User: What chemical problem does this site on the extracellular ribonuclease from Mycoplasmatota pose for an 80-residue minibinder?
Target: MVDYVVLVKAAEEFDYYAAIDDNLVGEALLMALRELITETHTHKTTYEELKTYLQDTDEDIDNRDNIILFYSGLSIESTWGENWNREHVWPKNRGWFKESGAGSDLHHLRPADPSVNSSKSNKLFGEVEKEREVMLSELNGGGGSGCYSDATYFEPRDEVKGDVARIIFYLFTRYPESDDYDFTDVAESLELLLEWHNNDPVDEFERLRNDKIAEYQGNRNPYIDNPQYALLIWA
Starting binder: MDEEEEEDKRQEIILEYAKSILEAAKEAAKDNPKLKDAYKEIKSAFDKLLKAENNKEARKAFRELIKLYMKFLKDADDDD

The two are predicted to dock like this:
Amino acid sequence: MVDYVVLVKAAEEFDYYAAIDDNLVGEALLMALRELITETHTHKTTYEELKTYLQDTDEDIDNRDNIILFYSGLSIESTWGENWNREHVWPKNRGWFKESGAGSDLHHLRPADPSVNSSKSNKLFGEVEKEREVMLSELNGGGGSGCYSDATYFEPRDEVKGDVARIIFYLFTRYPESDDYDFTDVAESLELLLEWHNNDPVDEFERLRNDKIAEYQGNRNPYIDNPQYALLIWA
Amino acid sequence: MDEEEEEDKRQEIILEYAKSILEAAKEAAKDNPKLKDAYKEIKSAFDKLLKAENNKEARKAFRELIKLYMKFLKDADDDD
């Protein structure tokens, strides 16, 4: 959380959250954030557009011809093809959406290795024994992915556990359809996601990504900008 | 996990997050005398969190701590 103080300075001239009352907590805070991120969601990105947009939002800053595959962290050449999928972090079969709305929201979808995506399937996020490592697609050179999977759970690499949690919190906020769902529809528990959120704090890649998405679709993920919101709403 | 275990876990999560805030505020105030009073307010809210007798009191103390920390961040930013 120390990094968080430094990063807040970048937003001081424009405060996207100016209308959010400092005293709001729980459902009142959730509904205020829902209103904000719905009203500012001015461009509804399409599933097709994500083939191009993810190349920018998940760009490897150290090699700008490359895209970072979310779950594994592998950097590969970014051109859309068979080497990466548009991954629904909230599994499509466990949600209210297909490939539009939440199913094509840049705050939701990430690029993923095809074999890692296949192994994740419709599984819940959870922690898995390290003997069960998922392998990268041969298209991406094979080998260990740093992700783990069993019959029930999928565990991404440690470096994106917080990112996963914040994506899920965003979806529960932005989309009223999510009110018919519970955190156990997507993960082992709310408590697991809160732990992942706390233990893997927002980093510079994630903040830059949030900025880029705001340029494309207008709205922000509030749990990246203000991680304390997740605790104020759900803890 | 039953209801009591879930609440205990959430209290642990709140406390762990609050500890990280306290340490961040302490570090920031170390070299900035203007922030020392604000840090003491955050520490007082943290002590209330530790002394909370139930989850309702704990959450209230945590919310106060967050509000004080957000003010602290604004004050730290203005000094630069």
């Amino acid at each position: 959380m120390v990094d968080y103080v430094v990063l807040v300075k970048a937003a001081e001239e424009f405060d996207y959250y100016a209308a959010i009352d400092d005293n709001l907590v729980g459902e009142a805070l959730l509904m205020a954030l829902r209103e904000l991120i719905t009203e500012t969601h001015t461009h509804k990105t399409t599933y097709e557009e994500l083939k191009t947009y993810l190349q920018d939002t998940d760009e490897d800053i150290d090699n700008r011809d490359n895209i970072i595959l979310f779950y594994s962290g592998l950097s590969i050449e970014s051109t859309w093809g068979e080497n990466w999928n548009r991954e629904h972090v909230w599994p499509k079969n466990r949600g209210w959406f297909k490939e539009s709305g939440a199913g094509s929201d840049l705050h939701h979808l990430r690029p993923a290795d095809p074999s890692v995506n296949s192994s994740k399937s419709n599984k819940l996020f959870g922690e898995v024994e390290k003997e069960r490592e998922v392998m990268l697609s041969e298209l991406n050179g094979g080998g260990g992915s740093g992700c783990y999977s069993d019959a029930t759970y999928f565990e991404p690499r440690d470096e994106v556990k917080g990112d996963v949690a914040r994506i899920i919190f965003y979806l529960f906020t932005r989309y009223p359809e999510s009110d018919d769902y519970d955190f156990t529809d997507v993960a082992e528990s709310l408590e697991l996601l809160l732990e992942w959120h706390n233990n893997d704090p927002v980093d510079e890649f994630e903040r830059l990504r949030n900025d880029k998405i705001a340029e494309y679709q207008g709205n922000r993920n509030p749990y990246i900008d203000n991680p304390q919101y997740a605790l104020l709403i759900w803890a | 996990m039953d209801e009591e275990e879930e609440e205990d876990k959430r209290q642990e999560i709140i406390l762990e997050y609050a500890k990280s805030i306290l340490e961040a505020a302490k570090e920031a105030a170390k070299d900035n005398p203007k922030l020392k009073d604000a840090y003491k307010e955050i520490k007082s809210a943290f002590d209330k969190l530790l002394k909370a007798e139930n989850n309702k009191e704990a959450r209230k103390a945590f919310r106060e701590l967050i509000k004080l920390y957000m003010k602290f961040l604004k004050d730290a930013d203005d000094d630069d």

Expert: The binder must cover exposed hydrocarbon while accommodating charged and polar groups beside it. The target presents acidic Glu191 and Glu195, polar Asn198 and Gln228, and nonpolar Leu194, Leu231 and Leu232, with a loop around Val25 nearby. The binder meets these with its first and third helices. All structures and outcomes here are computed, so real binding may differ.

User: Does I13Y/I14L/M70V hurt binding?

Expert: Yes, the predicted loss is large. In the starting binder, Ile13 rests against the target's Glu191, Leu194 and Glu195, Ile14 meets target Ala235, and Met70 only grazes target Asn226 and Gln228. The mutant cannot be placed reliably. Tyrosine may be too bulky at position 13, but the substitutions are not tested separately.

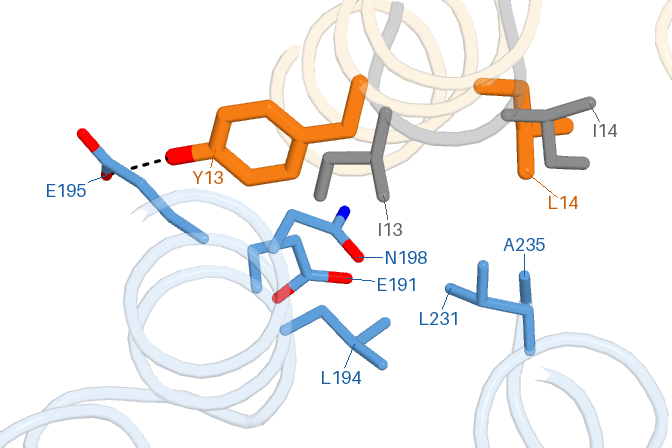
I13Y and I14L near target Glu191, Leu194, Glu195 and Ala235, with old side chains gray, new ones orange and target residues blue. In every panel, a dashed line is a polar contact in that particular model; the text follows the consensus of the predictions, so the two can differ.

User: Would R63E disrupt binding?

Expert: No, predicted binding looks about the same. The binder's Arg63, on the third helix, lies against target Val25 and Leu232, while glutamate reaches only Val25. A positive charge seems dispensable here. The starting binder remains the working design.

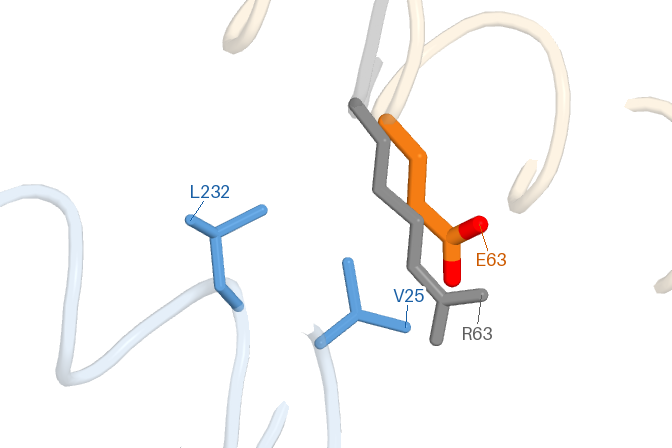
R63E beside target Val25 and Leu232.

User: Assume R10Q/I14V were introduced. Is binding predicted to drop?

Expert: Yes, sharply. The binder's Arg10 forms a salt bridge with target Glu191 and also touches Ala235. Glutamine lacks the charge, and valine shortens the side chain at 14 that meets the same alanine. Either change could matter, and no dependable bound structure emerges to tell them apart.

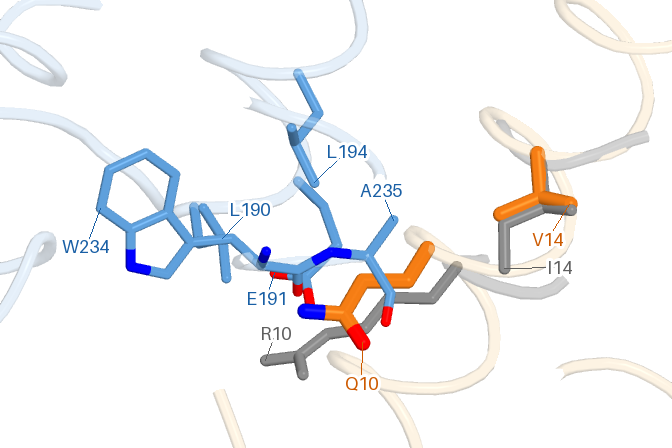
R10Q and I14V, overlaid on the earlier design's pose, near target Glu191 and Ala235.

User: E6D/Y17K/Y69N: good idea or bad idea for binding?

Expert: Bad idea; predicted binding falls steeply, and the binder's position becomes uncertain. Its Tyr17 lies against target Asn198, Gln228 and Leu231 and hydrogen-bonds to the Gln228 backbone. Losing that ring is a plausible cause. However, aspartate at 6 also keeps a negative charge near target Glu191, and replacing Tyr69, which has no stable target contact, could affect the binder's fold.

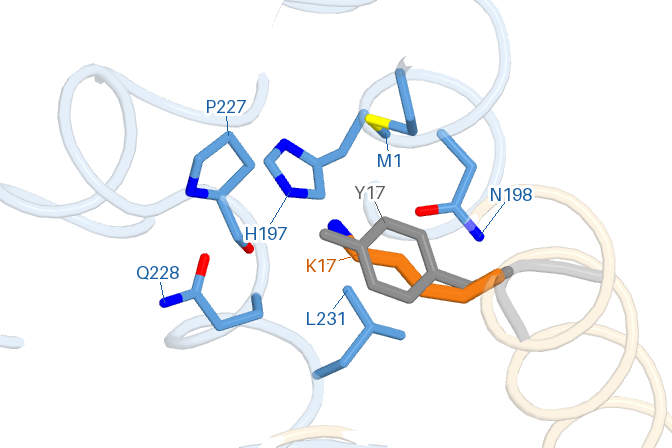
Y17K, overlaid on the earlier design's pose, among target Asn198, Pro227, Gln228 and Leu231.

User: Does R10G/R63A/D80Q cost us anything?

Expert: Yes, it is predicted to bind less well. The binder's Gly10 gives up the salt bridge to target Glu191, Ala63 only brushes target Val25 and Leu232, and position 80 stays off the interface. The binder shifts: its Lys67 reaches target Asp22, but Ile13 leaves target Glu195 and Ile66 leaves target Leu232. Stripping the long side chains probably removes support, and glycine can also destabilize a helix.

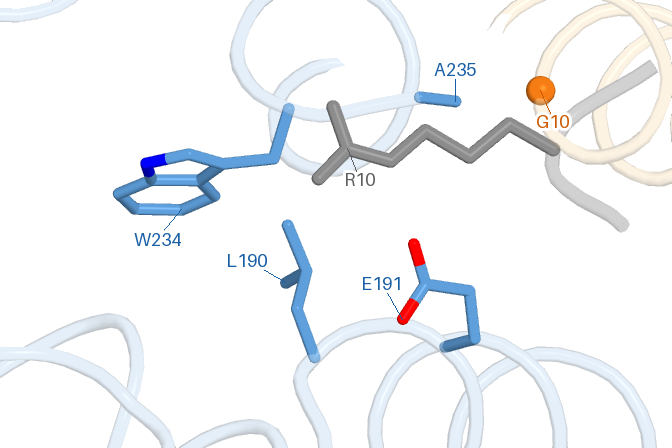
R10G near target Glu191 and Ala235.

User: Does I66M hurt binding?

Expert: Yes, predicted binding weakens. The binder's Ile66 touches both Gln228 and Leu232 of the target, whereas methionine keeps only Gln228. In these surroundings, the branched side chain seems to cover the nonpolar patch better.

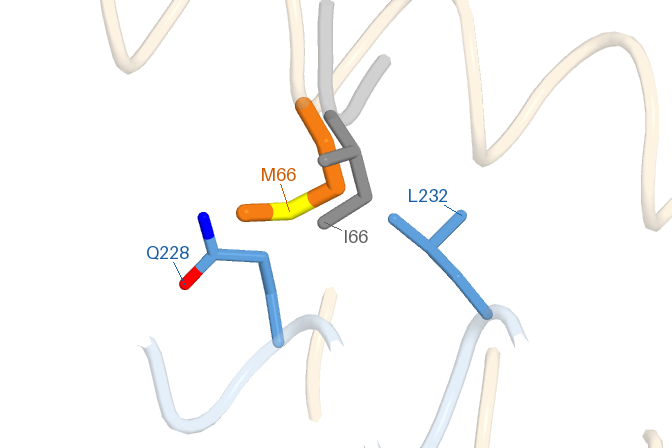
I66M beside target Gln228 and Leu232.

User: Would R59A/D80I disrupt binding?

Expert: Yes, severe disruption is predicted, with no trustworthy placement of the binder. Its Arg59 hydrogen-bonds to the backbone of target Ala235, which an alanine side chain cannot do. Its terminal Asp80 makes no lasting contact, so position 59 is the likelier cause, though it is not isolated.

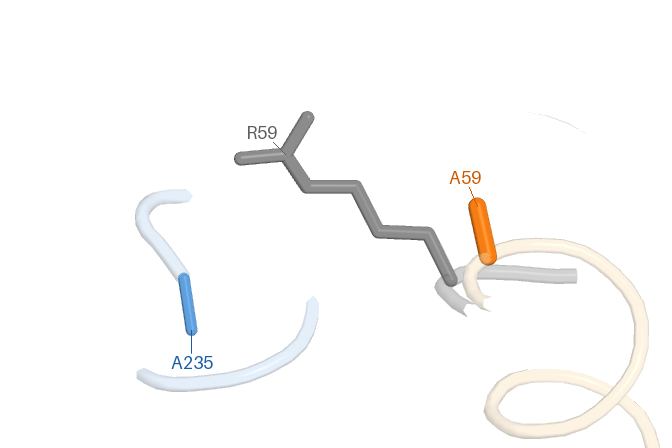
R59A, overlaid on the earlier design's pose, beside target Ala235.

User: Assume K9D/Y17M were introduced. Is binding predicted to drop?

Expert: Yes, by a wide margin, and the bound arrangement is unclear. The binder's Lys9 pairs with target Glu195 and lies along Glu191, so aspartate would face like charges. Methionine at 17 lacks both tyrosine's ring and the hydroxyl that can bond to the target's backbone. Both changes could contribute.

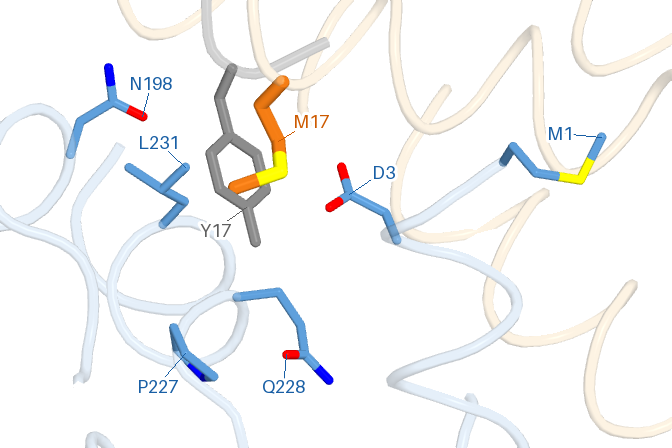
Y17M near target Asn198, Pro227, Gln228 and Leu231.

User: A28I: good idea or bad idea?

Expert: Bad idea here; predicted affinity drops. Neither alanine nor isoleucine at this position on the binder's first helix makes steady contact with the target, so the contacts do not explain it. The working design is still the starting one.

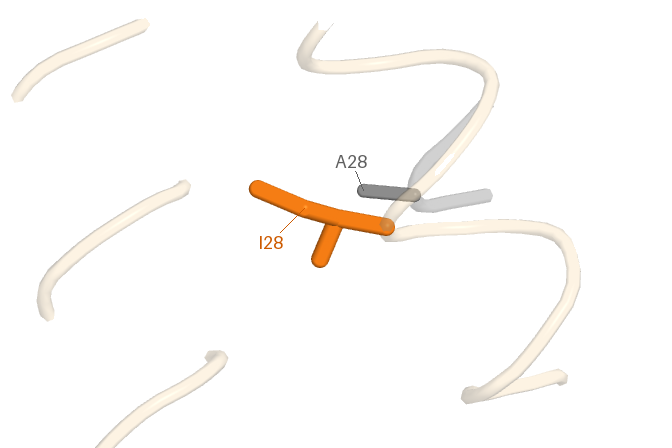
A28I, with no target residue close enough to draw.

User: Does E16Q/S20Q/R59K cost us anything?

Expert: No, predicted binding improves, and this mutant becomes the working design. The binder's Glu16 and Ser20 have no stable partners, but Gln16 hydrogen-bonds to target Asn199 and Gln20 to the backbone of target Asn198. The binder's Ile13 also gains a backbone hydrogen bond with Asn198. Its Lys59 only skims target Ala235, losing the arginine's bond. Long, neutral amides plausibly suit this polar edge, though the credit belongs to the set.

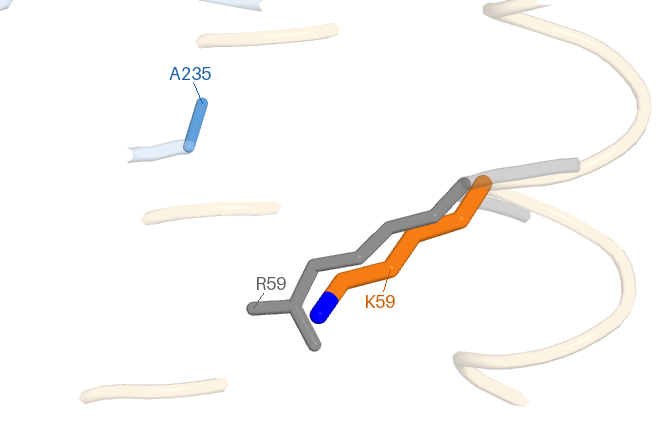
R59K beside target Ala235.

User: Does F62L/I66M hurt binding?

Expert: No, it is predicted to help, and both substitutions are kept. The binder's Leu62 touches target Leu231 and Leu232 as phenylalanine does, while Met66 again gives up Leu232. The binder settles differently: its Lys59 now lies against target Val25 and Leu232, and its Arg63 bonds to the backbone of target Asp22. In exchange, binder Gln16 and Tyr17 lose their hydrogen bonds, and Lys9 packs less against target Glu195. The smaller leucine may permit this shift. Since I66M alone is unfavorable in the starting binder, its effect may depend on its neighbors.

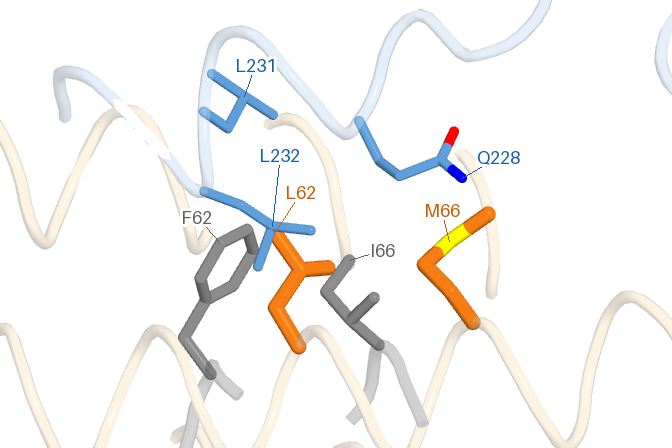
F62L and I66M against target Gln228, Leu231 and Leu232.

User: Would E6R disrupt binding?

Expert: No, it enhances predicted binding and joins the working design. The binder's Glu6 hardly reaches target Glu191 and carries the same charge. Arginine lies against that glutamate and forms a salt bridge, while the binder's Arg10 gains contact with target Leu194. Turning repulsion into attraction is the likely reason, and this substitution is tested alone.

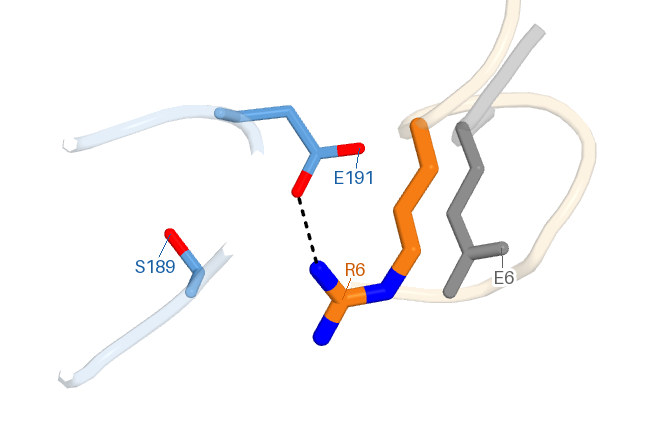
E6R near target Ser189 and Glu191.

User: Assume D80Q were introduced. Is binding predicted to drop?

Expert: No, it is predicted to stay about level. The binder's last residue has no regular target contact as either aspartate or glutamine. That suggests the loss with R10G/R63A/D80Q comes from the arginine substitutions. The working design keeps Asp80.

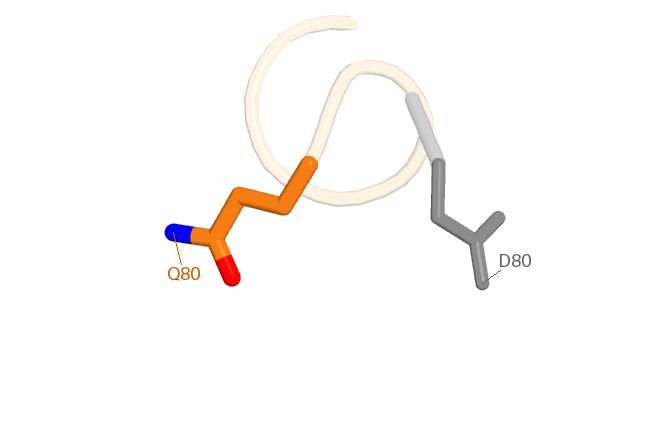
D80Q, with no target residue near enough to show.

User: I13L/A28I: good idea or bad idea?

Expert: Good idea; predicted affinity rises, and both are carried forward. The binder's Leu13 keeps isoleucine's contacts with target Glu191, Leu194, Glu195 and Asn198, and Ile28 stays away from the target. Binder Gln16 gains a hydrogen bond to Asn198, while Arg10 loses touch with Leu194. Leucine favors helices and may fit slightly differently, but the contacts explain little. A28I alone is unfavorable in the starting binder, which points toward I13L without proving it.

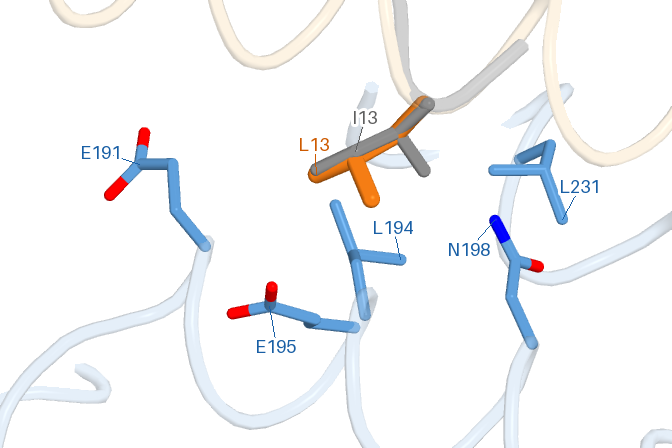
I13L among target Glu191, Leu194, Glu195 and Asn198.

User: Does K9R/R10I cost us anything?

Expert: Yes, a great deal of predicted binding is lost, so the working design stays. The binder's Arg9 preserves lysine's salt bridge with target Glu195. Its Ile10 still touches target Glu191 and Ala235 but cannot pair with the glutamate's charge. That missing salt bridge is the likeliest cause, in keeping with the other mutants that replace Arg10.

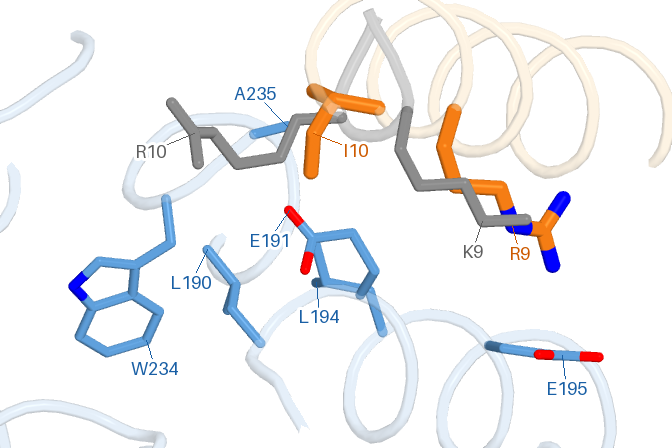
K9R and R10I near target Glu191, Glu195 and Ala235.

User: Which design comes out best overall?

Expert: The one carrying E6R/I13L/E16Q/S20Q/A28I/R59K/F62L/I66M. It is predicted to bind far better than the start, with a confidently modelled interface.
Final binder: MDEEEREDKRQELILQYAKQILEAAKEIAKDNPKLKDAYKEIKSAFDKLLKAENNKEAKKALRELMKLYMKFLKDADDDD

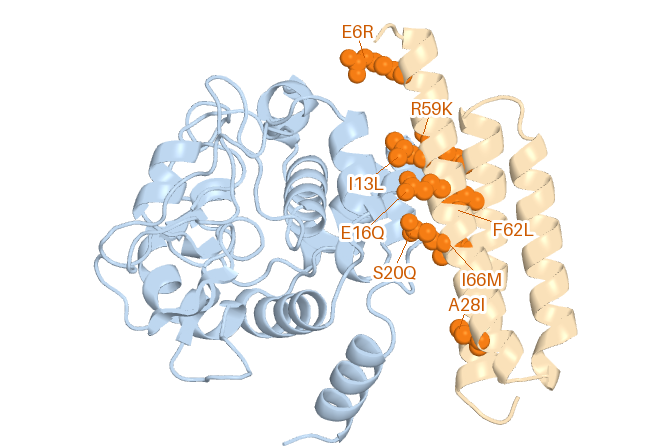
The final complex, with the target pale blue, the binder pale orange and side chains that differ from the start as orange spheres.

User: What does this target want from a binder?

Expert: The predictions favor positive side chains at binder positions 6, 9 and 10, facing the target's Glu191 and Glu195. They favor aliphatic residues at 13 and 14 against target Leu194, Leu231 and Ala235. Tyrosine at 17 spans target Asn198, Gln228 and Leu231, and the final model again shows its bond to the Gln228 backbone. Glutamines at 16 and 20 supply hydrogen bonds around target Asn198 and Asn199.

On the binder's third helix, the predictions favor leucine at 62 over target Leu231 and Leu232, together with methionine at 66 against Gln228. A long, basic side chain at 59 reaches the backbone of target Ala235. Binder Arg63 and Lys67 meet the target's loop around Asp22 and Asn23, although 63 tolerates glutamate in the starting binder.

The predictions argue against acids facing the target's glutamates, tyrosine at 13, alanine at 59, and replacing binder Arg10 or Tyr17. Most of that evidence comes from combined substitutions, so each individual warning is an inference. I66M and A28I should not be transferred on their own, since each is favored only in combination.